# Fitting a minibinder to a Lactobacillaceae pathogenicity island protein

How can a small protein cover exposed hydrocarbon while satisfying the polar groups around it? This site on a pathogenicity island protein from Lactobacillaceae poses that problem, with a greasy helix bordered by acidic side chains and loop backbone. Nothing here was assayed: the structures and all effects on binding are computed predictions.

Target sequence: MNPKQIEEEMYNYIREHDATSFVELEQLFDRLNYDYHGGLEIGVHGQRNLSFWFDWSSDAVQIFDNVITRPDVAMQISSPMIYLIDGAVPSLPVAKTDREYKYPHWLPIVFTVNHKQALS

Starting 76-residue minibinder: NVNELYKEYKALGEPPTDKQIKEISRAVHKELQTGKSSRAQLMEKYADLFAEIKAVLYPDGDNSIRAPAYAAEDAQ

At the start, the binder's second and third helices surround target M81, I82, L84 and I85, while its C-terminal loop runs past target M75 and I77. Every swap is in the binder, and each candidate is built from and compared with the best design so far.

## The C-terminal loop and the second helix

If I65->P/D74->A/Q76->Y were made, would you expect a stronger or weaker binder? Stronger, by prediction, and all three swaps carry forward.

These loop positions only graze the target, before and after. P65 stays near target I77 and also approaches K96 and T97, position 74 shifts from target E41 to L40, and position 76 stays near L40. Proline may stiffen the loop, but the contacts do not explain the gain, and no single swap can claim it.

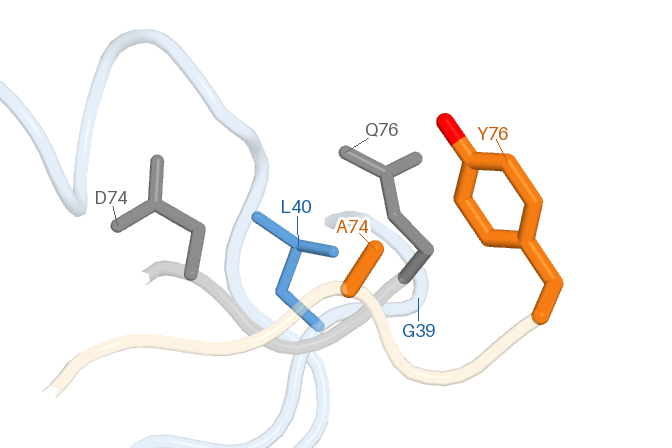
D74->A/Q76->Y near target G39 and L40, with the old binder laid onto the new pose; old side chains are gray, new ones orange and target residues blue. The close-ups each come from a single predicted structure, whose polar contacts are dashed; the text counts only contacts that most of the models share.

Say whether D18->M/L32->Y raises predicted binding. It does, by a large margin, and both swaps are kept.

In the second helix, D18 hydrogen-bonds to target S91, whereas M18 lies against both V89 and S91. Y32 covers target I85, as leucine does. Elsewhere, binder S25 gains a hydrogen bond to the backbone of target A88, and binder L57 reaches target V89. Broader nonpolar coverage is a plausible cause, though the credit belongs to the pair.

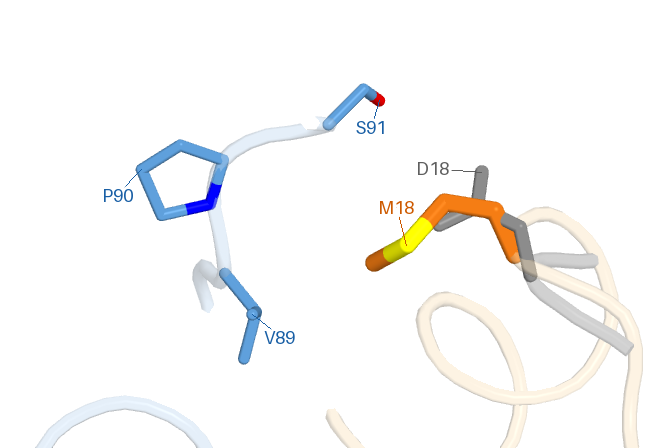
D18->M beside target V89, P90 and S91.

## The helical face

Is S25->D/L42->D/A71->S predicted to improve on the best design so far? No, it is a large step backward.

Beforehand, S25 hydrogen-bonds to the backbone of target L84, L42 in the third helix touches target I85, and A71 in the loop has no lasting partner. The candidate cannot be placed reliably on the target, so its contacts are unknown. Burying two carboxylates beside hydrocarbon is probably costly, but the swaps are not separated.

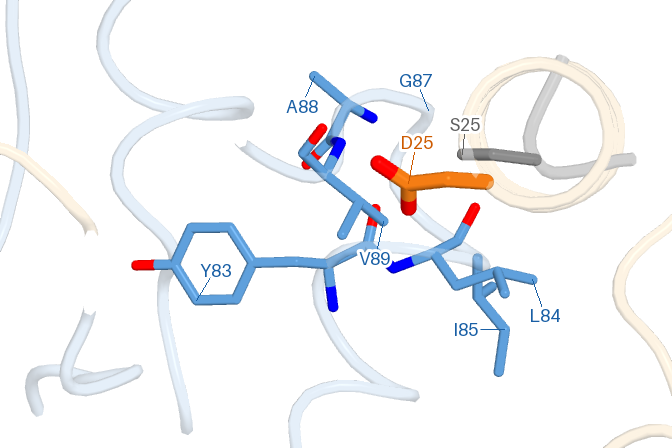
S25->D laid onto the earlier design's pose, with target Y83, L84, I85, G87, A88 and V89.

Assume L57->N is introduced. Is binding predicted to drop? Yes, it is predicted to drop sharply.

L57, at the end of the third helix, nestles among target P80, V89 and V94 and shares a backbone hydrogen bond with V94. With asparagine, no dependable bound arrangement emerges. The two side chains are similar in size, so the likely trouble is a polar amide in a nonpolar pocket.

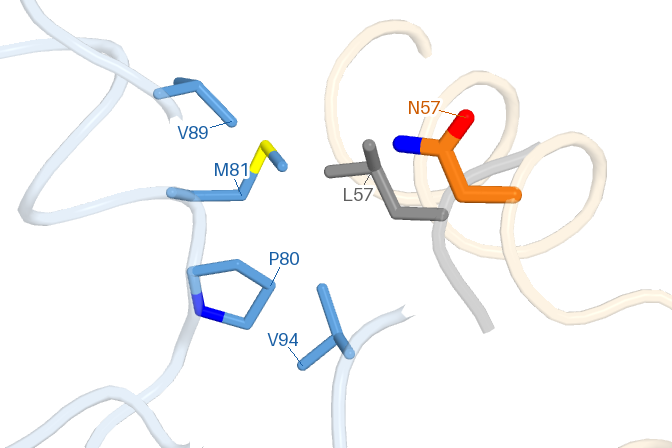
L57->N laid onto the earlier design's pose, among target P80, M81, V89 and V94.

## The target's strands and the third helix

How would you categorise the predicted effect of Y70->L: affinity-enhancing, affinity-reducing or affinity-neutral? Affinity-enhancing, and L70 joins the best design so far.

Y70, in the binder's loop, rests against target F52 and M75. Leucine keeps both, adds target I77 and D98, and pairs its backbone with that of M75. The smaller side chain may let the loop settle closer to the strand. The gain comes despite binder S25 losing its bond to target A88 and binder P68 leaving target I77.

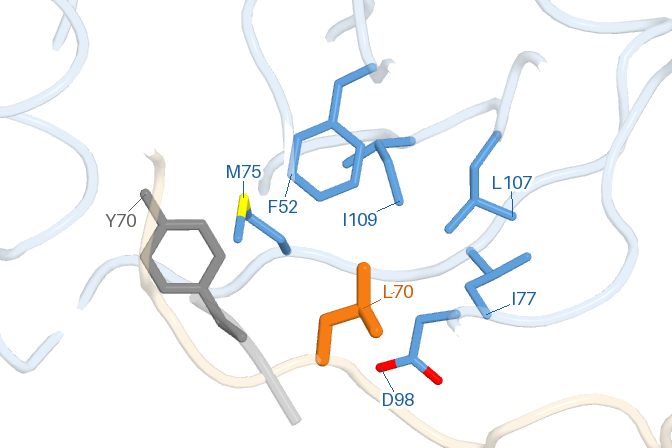
Y70->L, with the old binder laid onto the new pose, near target F52, M75, I77, D98, L107 and I109.

Would L42->Y/L57->F give a stronger or weaker binder? Much weaker, according to the prediction, so both leucines stay.

Y42 still touches target I85, and F57 adds target M81 to P80, V89 and V94. However, binder K22 loses its hydrogen bond to the backbone of target V89, and binder P59 leaves target P93. Two rings on the third helix may crowd the interface enough to loosen nearby contacts.

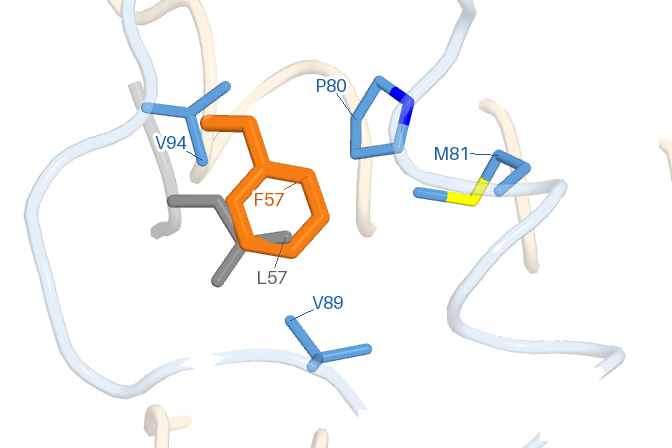
L57->F among target P80, M81, V89 and V94.

## Polar groups around the site

Say whether E73->D raises predicted binding. It doesn't; computed binding is about flat, and E73 stays.

This loop glutamate has no settled partner. The shorter aspartate touches target V44 and H45 and hydrogen-bonds to the H45 backbone, while binder A72 meets target I68. The added contacts bring no clear benefit, perhaps because ordering the loop and shedding water cost as much as they return.

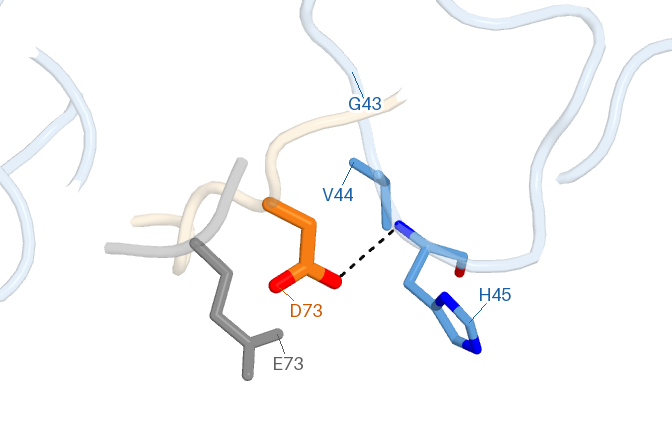
E73->D, with the old binder laid onto the new pose, beside target G43, V44 and H45.

Is H29->Y predicted to be an improvement on the best design so far? No, it is a long step backward.

H29, in the second helix, hydrogen-bonds to the backbone of target I85 and D86 and lies against D86 and G87. Tyrosine touches all three but trades those bonds for one to target Q27. Histidine's ring nitrogens probably sit at a distance from the backbone that tyrosine's more remote hydroxyl cannot match.

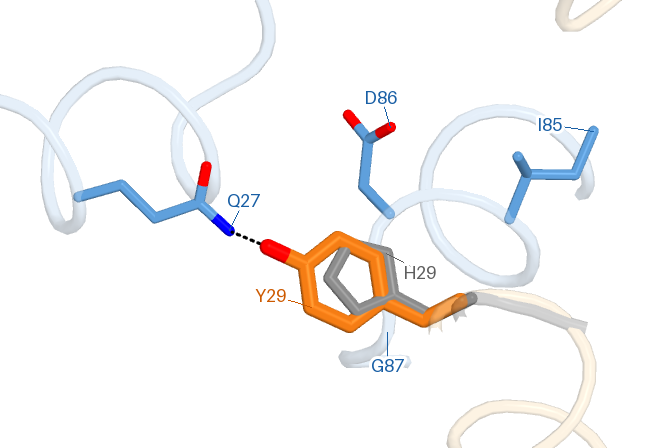
H29->Y with target Q27, I85, D86 and G87.

## Along the target's long loop

Suppose L57->F is introduced alone. Is binding predicted to drop? Yes, it is predicted to fall, and leucine stays.

The ring again adds target M81 to leucine's partners, and binder P59 again loses target P93. Gains elsewhere, including a hydrogen bond from binder H29 to target Q27, do not compensate. The pocket seems to prefer leucine's shape. The loss is smaller than with L42->Y/L57->F, suggesting that Y42 adds a penalty in that pair.

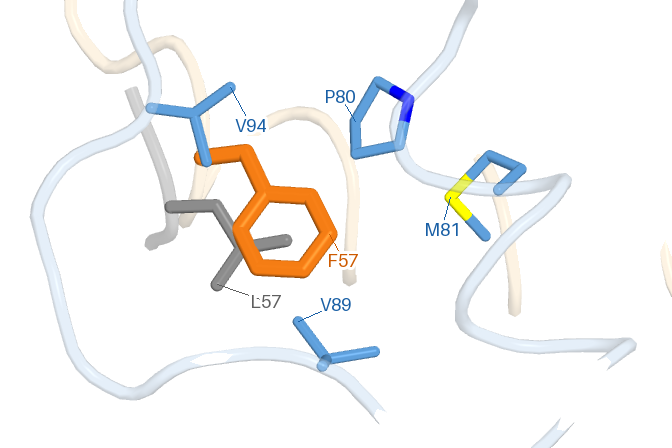
L57->F beside target P80, M81, V89 and V94.

Is A67->T expected to enhance affinity, reduce it or leave it alone? It is about neutral in the prediction and is not kept.

A67, in the loop, sits against target I77, which threonine only brushes. That contact may contribute little, since loosening it makes no clear difference.

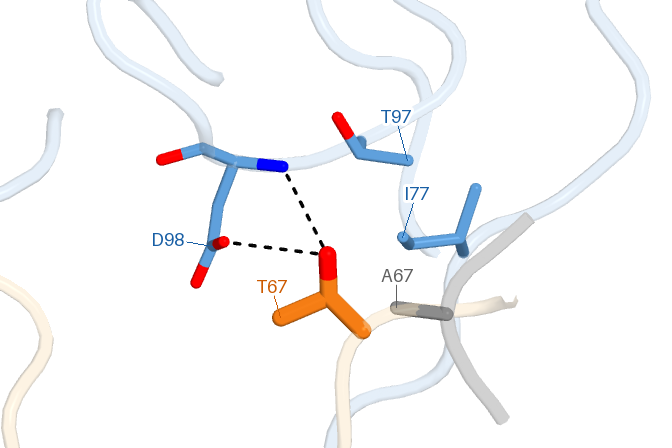
A67->T near target I77, T97 and D98.

If S25->N were made, would you expect stronger or weaker binding? The prediction is far weaker.

Asparagine still touches target L84 but loses serine's hydrogen bond to its backbone. Along the same helix, binder M18 leaves target V89 and S91, and binder K22 loses its bond to V89. A small hydroxyl seems to fasten the helix at a spacing the longer amide cannot reproduce.

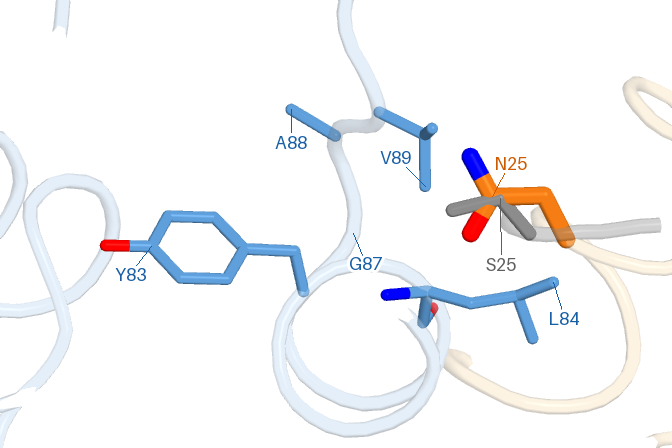
S25->N with target Y83, L84, G87, A88 and V89.

## The rim of the interface

Does S64->T/Y76->Q raise predicted binding? It doesn't; the result is roughly level, and neither swap is kept.

S64 skims target K96 and T97, while threonine skims only K96. Y76 lightly meets target L40, E41, V44 and G46, and glutamine remains near L40 and E41. Such loose loop contacts probably leave room for several side chains.

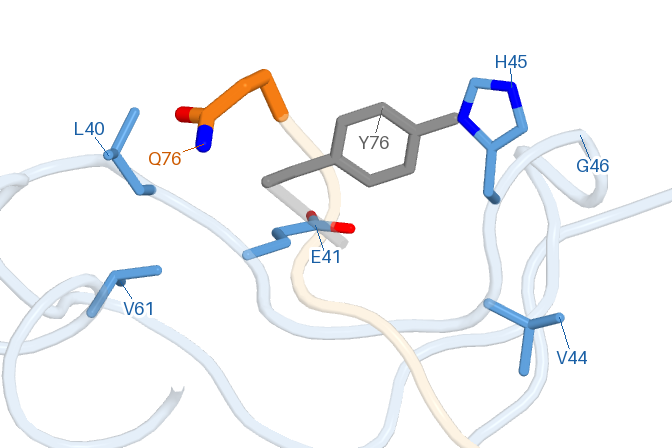
Y76->Q near target L40, E41, V44, H45, G46 and V61.

Would K22->H/Y76->Q be predicted to improve on the best design so far? No, the two are roughly equal, so K22 and Y76 remain.

Like lysine, H22 hydrogen-bonds to target S91 and the backbone of V89, which suggests that either donor can serve. Q76 gives up tyrosine's faint contacts, and binder M18 slips off target V89, with no evident net cost.

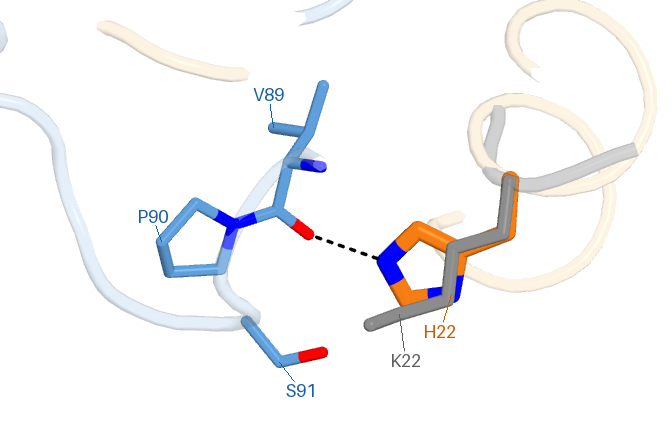
K22->H beside target V89, P90 and S91.

## Around the target's central helix

Assume K22->M/L57->W is introduced. Is binding predicted to drop? Yes, the predicted drop is steep.

M22 touches target S91, but its side chain cannot donate lysine's hydrogen bonds. W57 adds target M81 and L84 to leucine's partners, while binder P59 loses target P93, as it does with F57. Lost polar bonds and excess bulk could both contribute.

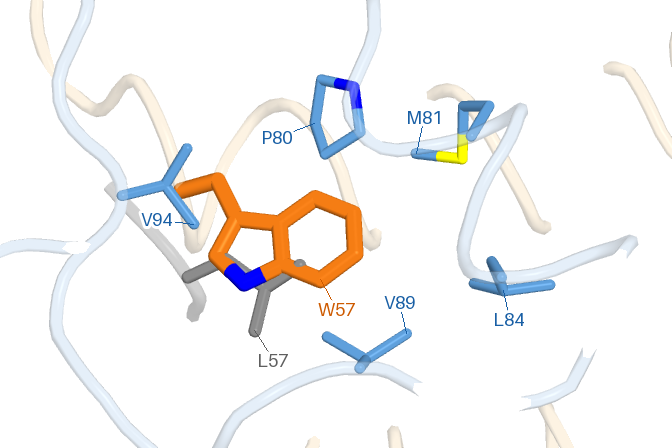
L57->W among target P80, M81, L84, V89 and V94.

Categorise the predicted effect of V28->I on affinity: enhancing, reducing or neutral? Strongly reducing.

V28, in the second helix, contacts target L84 and I85. Isoleucine keeps only I85, and binder K22 loses its bond to the backbone of target V89. The fit is apparently so close that one extra carbon disturbs the seating of the helix.

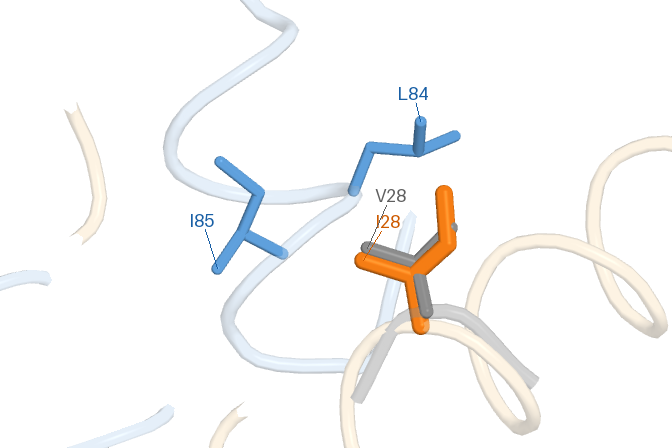
V28->I beside target L84 and I85.

If S25->A/P59->G/A75->E were made, would you expect a stronger or weaker binder? Far weaker, by prediction, and the candidate is set aside.

A25 touches target L84 but has no hydroxyl to bond with its backbone. In the loop, G59 loses proline's contact with target P93, and E75 loses alanine's light touch on target E41 through V44. The binder shifts, and its M18 and K22 lose the same contacts as with S25->N. That resemblance points toward position 25, although all three swaps may matter.

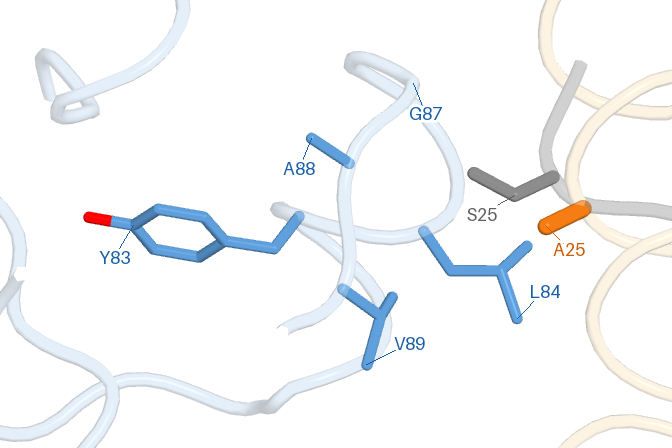
S25->A with target Y83, L84, G87, A88 and V89.

## The whole interface

The best design overall carries D18->M/L32->Y/I65->P/Y70->L/D74->A/Q76->Y. It is predicted to bind far better than the start, and its interface is modelled with confidence.

Its sequence: NVNELYKEYKALGEPPTMKQIKEISRAVHKEYQTGKSSRAQLMEKYADLFAEIKAVLYPDGDNSPRAPALAAEAAY

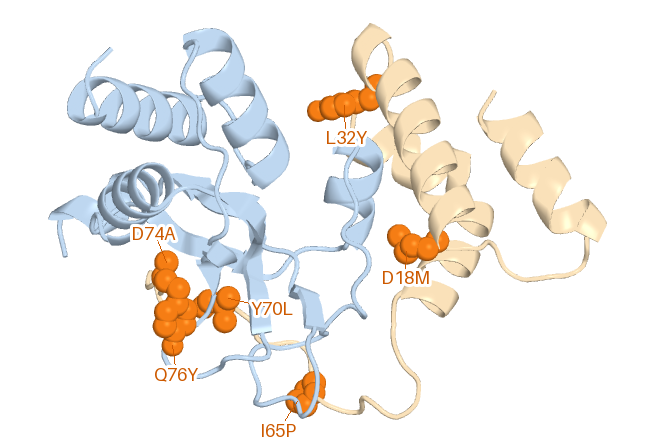
The whole final complex, with the target pale blue, the binder pale orange and side chains that differ from the start as orange spheres.

The predictions favor a closely fitted nonpolar face over target M81, I82, L84 and I85, supplied by binder V28, Y32, L42, M43, F50 and I53. They favor leucine at binder position 57, among target P80, V89 and V94, and leucine over tyrosine at position 70, against target F52, M75 and I77. Binder M18 and Y32 are supported as a pair, and P65, A74 and Y76 only as a group.

Around that face, they favor hydrogen bonds to the target's backbone from a small serine at binder position 25, histidine at 29, and a donor such as lysine or histidine at 22. Binder R39 forms salt bridges with target E24 and D86, though no candidate tests it. The swaps tried at loop positions 64, 67 and 73, and the return to glutamine at 76, appear to matter little.

The predictions argue against extra bulk at binder positions 25, 28, 29 and 57, against a polar amide at 57, and, less certainly, against acids at 25 and 42 or tyrosine at 42. Above all, they favor side chains that fill the available space while leaving their neighbours' contacts intact.